A site made of a helix, a loop and a strand poses a mixed chemical problem: a binder must cover nonpolar side chains, satisfy exposed backbone groups and accommodate nearby charges. Here the site belongs to a PepSY domain-containing protein from Rhodospirillales, and the binder is a nanobody. All structures and binding effects described here are computed, not measured.

Target sequence: MTGRILRCATLALCGALMALPAAGPARADDDDCRGGGISRAQAIQIARSLGMVRVQEVECDDDEWEVEGRDPAGREMEVEIDRRTGRVIEVERD

Starting nanobody: QVQLVESGGGLVQPGGSLRLSCAASGFTGILLAMGWYRQAPGKQRELVARFYIGGYKLYADSVKGRFTISGDNAKNTVYLQMNSLKPEDTAVYYCNALIGPPGGSFRAEQYWGQGTQVTVSS

Folding the sequences together gives this model.
């Protein structure tokens, strides 16, 4: 996946005190997908349905939603979703 | 081999109803989502409705209030109740399934049925 600078940032992007597991996005970039397709709220619901109990970050990269958070065991989890179709592209878990 | 078997398509007048079903078999792993996409001649395949293992139901705006997706986890089957059908709903309807390992990382493979024709015509 390209453009996912915040995932790997070792708290670096959280370096402005953003290490908090905040609800909603705390980022410098625009995270809105351009019109059409499934919404941010729908992407969150898809991720929750797949086991994400705590959503930490939601980004849009062109035609993909990237939803990051934690599963019930507290492990980091990311779900990538095709914005146009709602199809899950990838699930990552630590 | 993963198989998705669709049924329930047909010819119906505007305002009519149809019920599609799709049963999945021949897989290992967990059935994480099932749903319906449709393709009209000359158009791209588009979302109709999807049912996720956690109970979330996703609908295209064009079918909200008219179509209802439901699932039977014991039978690995998803249903699409289509009411108030319009000529614009005419398409081949394809079942789709997302199957993955429990609790693991994966890149999705898409499993599709052969499609069932729905024709809404006066």
């Amino acid at each position: 996946m390209t453009g996912r600078i915040l995932r790997c940032a070792t708290l670096a992007l959280c370096g402005a005190l953003m290490a908090l597991p905040a609800a909603g996005p705390a980022r410098a970039d625009d995270d809105d997908c351009r019109g059409g397709g499934i919404s941010r709220a729908q992407a969150i619901q898809i991720a929750r349905s797949l086991g994400m109990v705590r959503v930490q970050e939601v980004e849009c990269d062109d035609d993909e939603w990237e939803v990051e958070g934690r599963d019930p065991a507290g492990r980091e989890m990311e779900v990538e979703i095709d914005r146009r179709t709602g199809r899950v592209i990838e699930v990552e878990r630590d | 081999q993963v198989q998705l078997v669709e049924s329930g398509g047909g010819l119906v007048q505007p305002g009519g109803s149809l019920r599609l079903s799709c049963a999945a078999s021949g897989f290992t792993g967990i059935l994480l989502a099932m749903g319906w996409y449709r393709q009209a001649p000359g158009k791209q395949r588009e979302l109709v409705a999807r049912f996720y293992i956690g109970g979330y139901k996703l609908y295209a705006d064009s079918v909200k209030g008219r179509f209802t997706i439901s699932g039977d986890n014991a039978k690995n089957t998803v249903y699409l109740q289509m009411n108030s059908l319009k000529p614009e709903d005419t398409a081949v309807y394809y079942c789709n399934a997302l199957i993955g390992p429990p609790g693991g990382s994966f890149r999705a493979e898409q499993y599709w049925g052969q499609g069932t024709q729905v024709t809404v015509s006066s």

Numbering runs sequentially along each chain, without an antibody scheme. The nanobody's CDR2 loop meets the target helix around Ile46, while CDR3 follows the target strand from Ile89 to Arg93. Every replacement is in the binder, and each design builds on the running best.

The first design is Tyr56Gln, in CDR2, where the tyrosine rests against target Gln45 and Ile46. For binding, it is predicted to be strongly detrimental. No reliable complex emerges, perhaps because a flexible amide cannot cover the helix as a ring does.

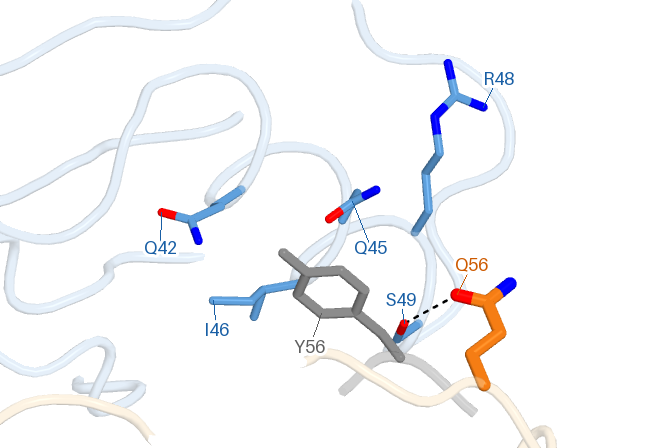
Tyr56Gln near target Gln45, Ile46 and Ser49, with the old side chain gray, the new one orange and target residues blue. Here and below, any dashes link polar atoms that lie close in one sampled model; some don't hold up in repeat predictions, and the text doesn't count them.

Tyr56Arg/Leu58Phe/Gln110His changes the same tyrosine, a CDR2 leucine touching target Ile38 and Gln42, and a CDR3 glutamine against target Arg87. In the model, this binder holds the target far less firmly. Its placement is uncertain, and no single replacement can be blamed.

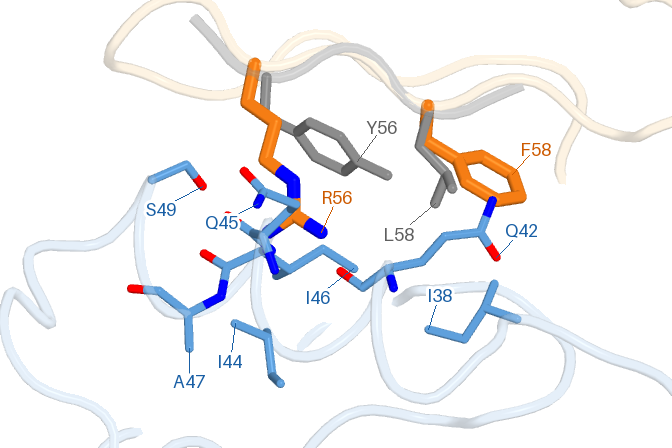
Tyr56Arg and Leu58Phe, overlaid on the earlier pose, near target Ile38, Gln42, Gln45 and Ile46.

Ser105Trp alters a CDR3 serine that touches target Glu92 and hydrogen-bonds to the Arg93 backbone. In silico, it should lower affinity sharply. Tryptophan reaches Glu92, Arg93 and Asp94, but the serine's bond disappears, as do backbone bonds from binder Gly104, Phe106 and Ala108. Its bulk probably disturbs the pairing with the strand.

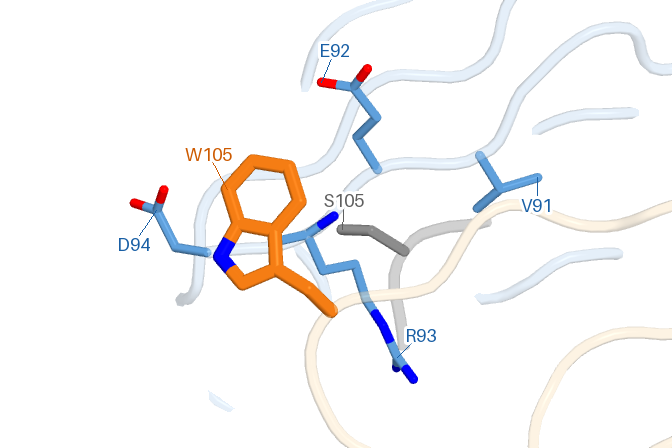
Ser105Trp beside target Glu92, Arg93 and Asp94.

Arg50Gln replaces a CDR2 arginine lying against target Arg87. Predicted recognition improves, making this the running best. Glutamine has no lasting target contact, while binder Leu98 now meets Arg87. Separating two positive charges might help, though other contacts also change.

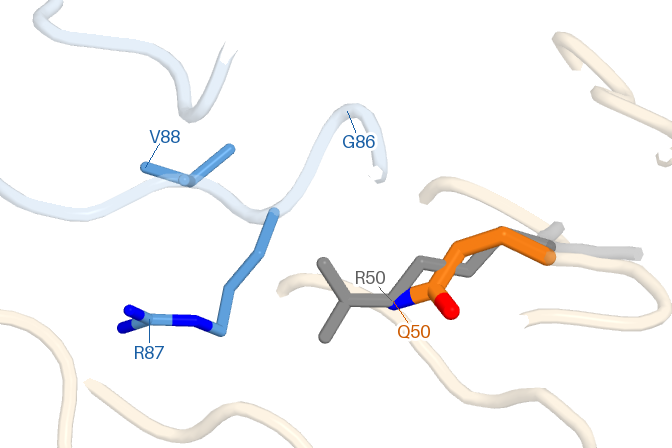
Arg50Gln near target Gly86, Arg87 and Val88.

In Ile53Asp/Gly54Thr/Phe106Ser, the original isoleucine grazes target Ser49 and Leu50, the glycine bonds through its backbone to Ser49, and the phenylalanine both covers and backbone-pairs with Val91. The combination is predicted to be highly detrimental. No dependable pose is found; lost nonpolar surface or a constrained CDR2 turn could be responsible.

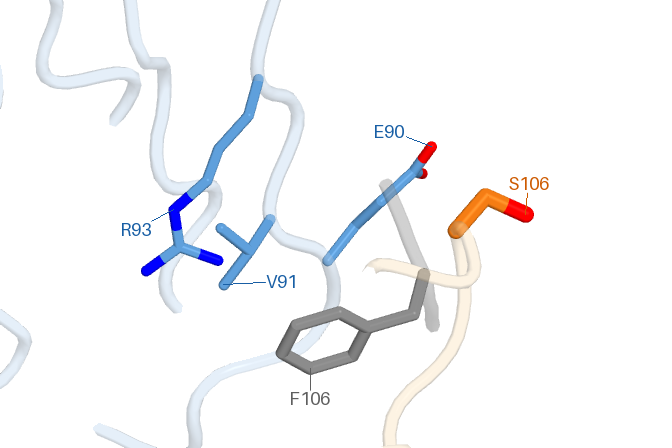
Phe106Ser, overlaid on the earlier pose, near target Glu90, Val91 and Arg93.

Gly104Thr adds a side chain in CDR3, where the glycine backbone bonds to target Arg93. The modelled binder holds the target more firmly and becomes the running best. Threonine only brushes target Arg75 and the strand's end, but binder Tyr52 gains contact with Val88, and Tyr56 a backbone bond to Ser49. Reduced loop flexibility is a possible explanation.

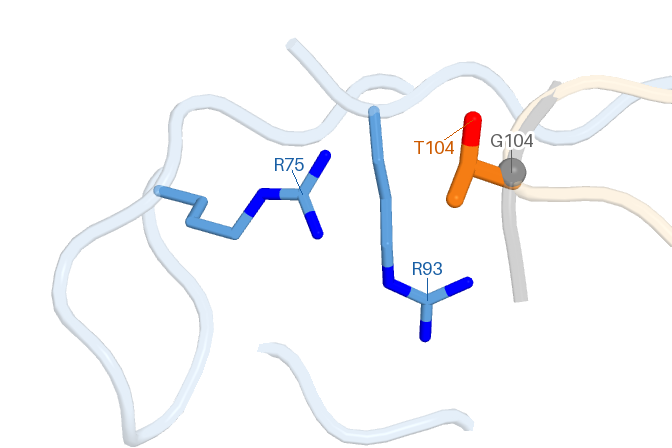
Gly104Thr beside target Arg75 and Arg93.

Gln50Arg/Gly103Ser/Gln110Glu changes two residues without stable target contacts and Gln110, which skims target Arg87. In silico, affinity should fall steeply. Glu110 forms a salt bridge with Arg87 and Arg50 bonds to the Gly86 backbone, but packing on target Leu50 and Val88 diminishes. New polar bonds do not guarantee a better design.

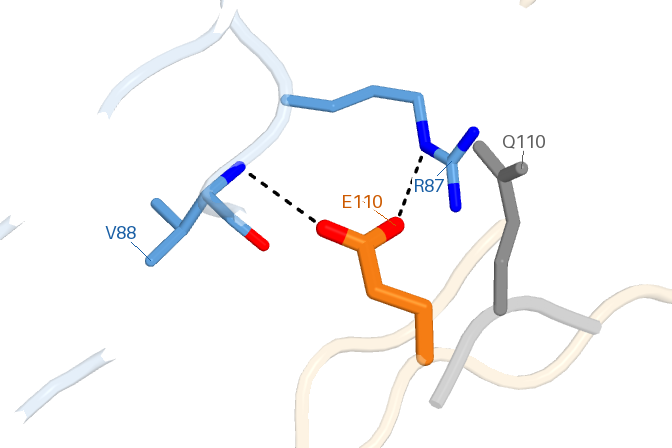
Gln110Glu near target Arg87 and Val88.

Ser105Gly removes the side chain from the serine that contacts target Glu92 and Arg93. Predicted recognition is much poorer than in the running best. Glycine merely grazes Val91 and Glu92 and loses the Arg93 bond, suggesting that smallness alone is insufficient.

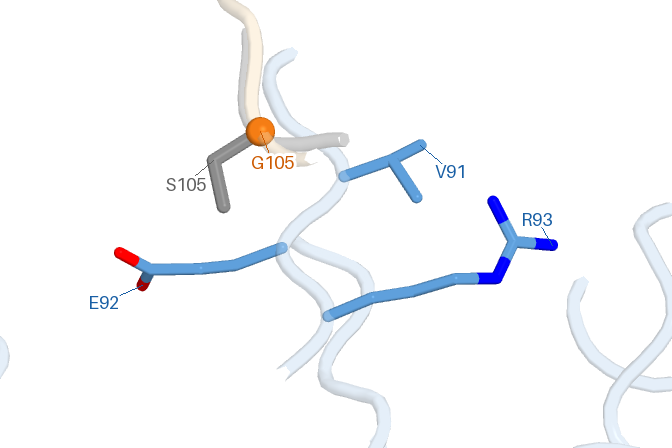
Ser105Gly beside target Val91, Glu92 and Arg93.

Thr104Ser trims a methyl group from a residue lightly touching target Arg75 and Val91 through Arg93. For binding, it is predicted to be about neutral, so threonine stays. Serine packs against Arg93 and bonds to it through the backbone; the methyl appears dispensable.

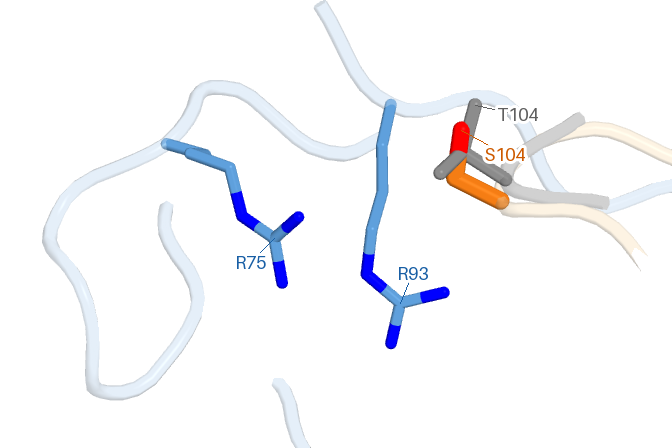
Thr104Ser beside target Arg75 and Arg93.

Tyr52Ser/Tyr56Ser/Phe106Met replaces three rings: Tyr52 contacts target Ile46, Gly86 and Val88, Tyr56 lies on the helix, and Phe106 covers Val91. The binder is expected to hold the target far less firmly. The model cannot place it with confidence, plausibly because so much packing surface disappears together.

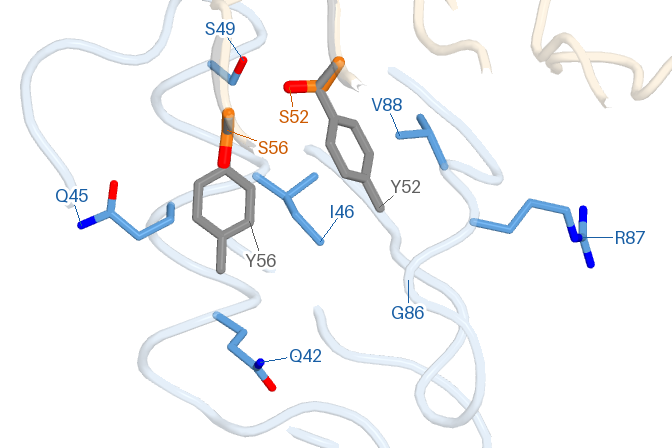
Tyr52Ser and Tyr56Ser, overlaid on the earlier pose, near target Gln45, Ile46, Ser49 and Val88.

Leu98Trp enlarges a CDR3 leucine nestled against target Arg87 and Val88. In silico, it should lower affinity. Tryptophan keeps the Arg87 contact but loses Val88, so the broad ring probably fits this spot less well.

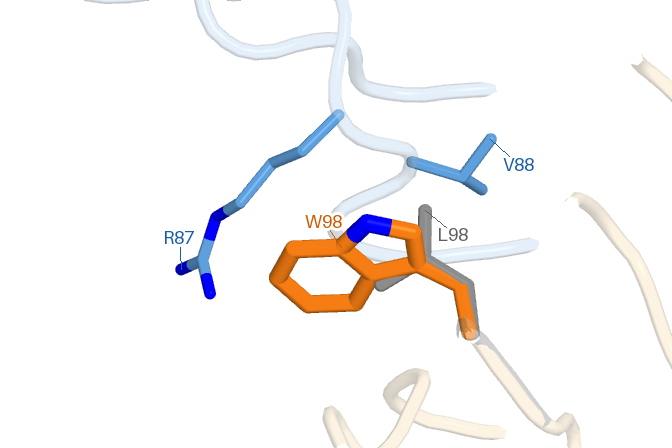
Leu98Trp beside target Arg87 and Val88.

Tyr56His changes the ring lying on target Gln45 and Ile46, at a residue whose backbone bonds to Ser49. Predicted recognition is poorer than in the running best. Histidine preserves these contacts, but binder Tyr52 loses Val88 and Ile53 loses Leu50. A smaller, more polar ring may support the surrounding loop less effectively.

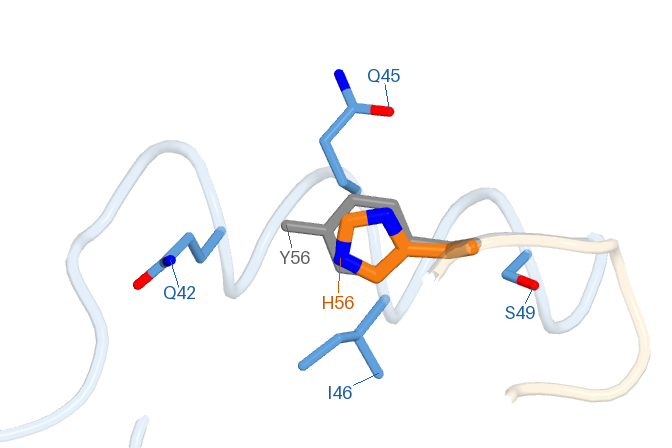
Tyr56His near target Gln45, Ile46 and Ser49.

Ser105Tyr returns to the serine against target Glu92 and the Arg93 backbone. For binding, it is predicted to be severely detrimental. Tyrosine still touches Glu92 but lacks the Arg93 bond. Tryptophan and glycine lose it too, which points to that bond as serine's likely contribution.

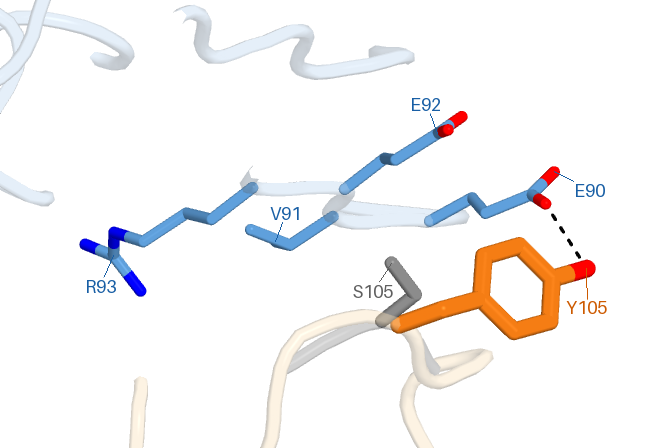
Ser105Tyr beside target Val91, Glu92 and Arg93.

Tyr52Leu replaces the CDR2 tyrosine that spans target Ile46 and Val88 and hydrogen-bonds to the Gly86 backbone. The modelled binder holds the target less firmly. Leucine retains the packing and adds Ser49 and Leu50, but the bond is gone and the binder shifts. The tyrosine hydroxyl may help fix its orientation.

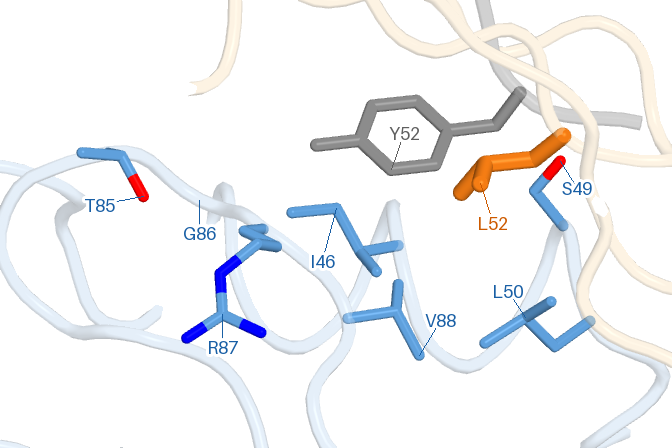
Tyr52Leu among target Ile46, Ser49, Leu50, Gly86 and Val88.

Gln50Arg/Pro102Arg/Gln110Glu alters Gln50 and CDR3 Pro102, neither in steady contact with the target, and Gln110 at the fringe of target Arg87. In silico, affinity should rise, and all three replacements enter the running best. Arg50 bonds to the Thr85 backbone and lies against Gly86 and Arg87, Glu110 only skims Arg87, and Arg102 has no lasting contact.

This design differs from Gln50Arg/Gly103Ser/Gln110Glu only at positions 102 and 103, and direct contacts there do not explain the opposite outcomes. Loop shape may matter. Arginine's return also shows that position 50 can accept a positive charge in a suitable context.

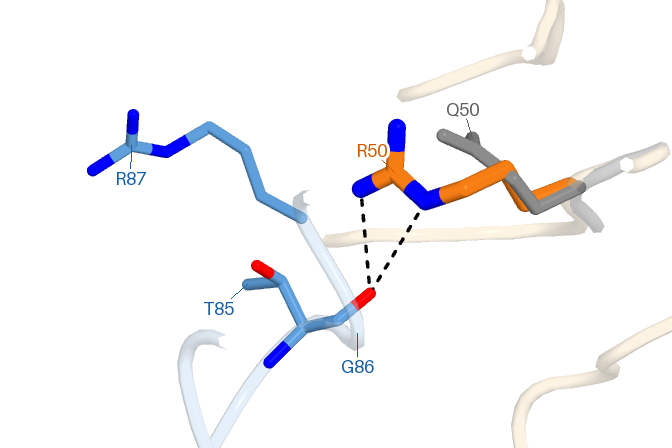
Gln50Arg beside target Thr85, Gly86 and Arg87.

Leu58Ser/Ser105Gln/Phe106Met changes the leucine on target Ile38, the serine bonded to Arg93 and the phenylalanine on Val91. Predicted recognition is far poorer than in the running best. No trustworthy pose results, and with helix-side and strand-side contacts altered together, the cause cannot be isolated.

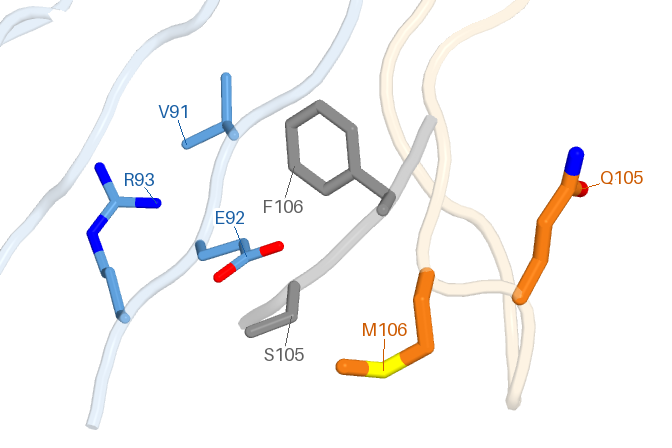
Ser105Gln and Phe106Met, overlaid on the earlier pose, near target Val91, Glu92 and Arg93.

Tyr56Ile puts a branched side chain where the tyrosine meets target Gln45, Ile46 and Ser49. For binding, it is predicted to be strongly detrimental. Isoleucine retains only Gln45, and neighboring CDR2 residues lose contacts with Ser49, Leu50 and Val88. Alongside glutamine and histidine, this suggests that a broad ring matters more than hydrophobicity alone.

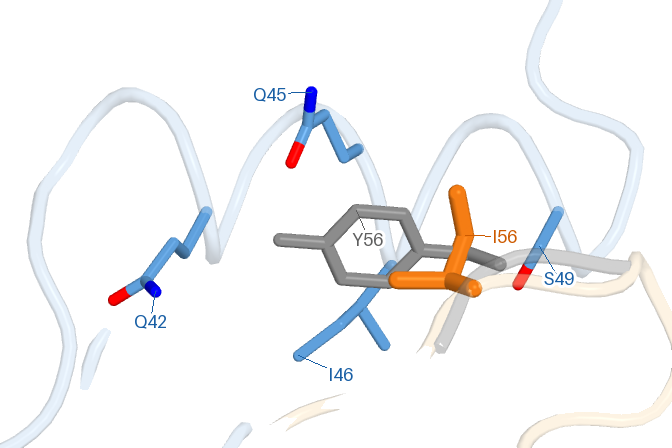
Tyr56Ile near target Gln45, Ile46 and Ser49.

The best design overall carries Pro102Arg/Gly104Thr/Gln110Glu, with the original Arg50 restored. It is predicted to bind far better than the starting nanobody, with a confidently modelled interface in which Thr104 now packs against target Arg75 and Arg93.

Final nanobody: QVQLVESGGGLVQPGGSLRLSCAASGFTGILLAMGWYRQAPGKQRELVARFYIGGYKLYADSVKGRFTISGDNAKNTVYLQMNSLKPEDTAVYYCNALIGPRGTSFRAEEYWGQGTQVTVSS

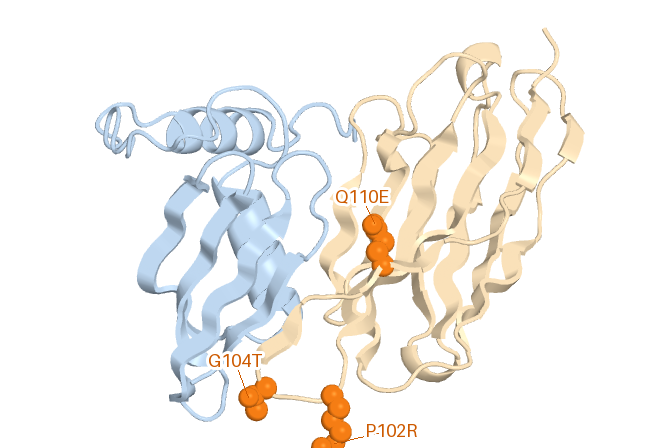
The final complex, with the target pale blue, the binder pale orange and side chains that differ from the start as orange spheres.

On the target helix, the predictions favor tyrosines at binder positions 52 and 56: one links Ile46 to the Gly86 and Val88 loop, and the other covers Gln45 and Ile46. Leucine suits binder position 98, against target Arg87 and Val88. Along the strand, they favor serine at binder position 105, threonine or serine at 104, and intact backbone pairing with target Ile89, Val91 and Arg93.

Binder Ile53, Gly54, Leu58 and Phe106 also carry contacts and look worth keeping, although they are changed only in combinations. Arg50, Arg102 and Glu110 are supported as a set. The predictions argue against shrinking or removing the two tyrosine rings, placing tryptophan at 98, using glycine or a bulky ring at 105, and accepting a new salt bridge while nonpolar packing is lost.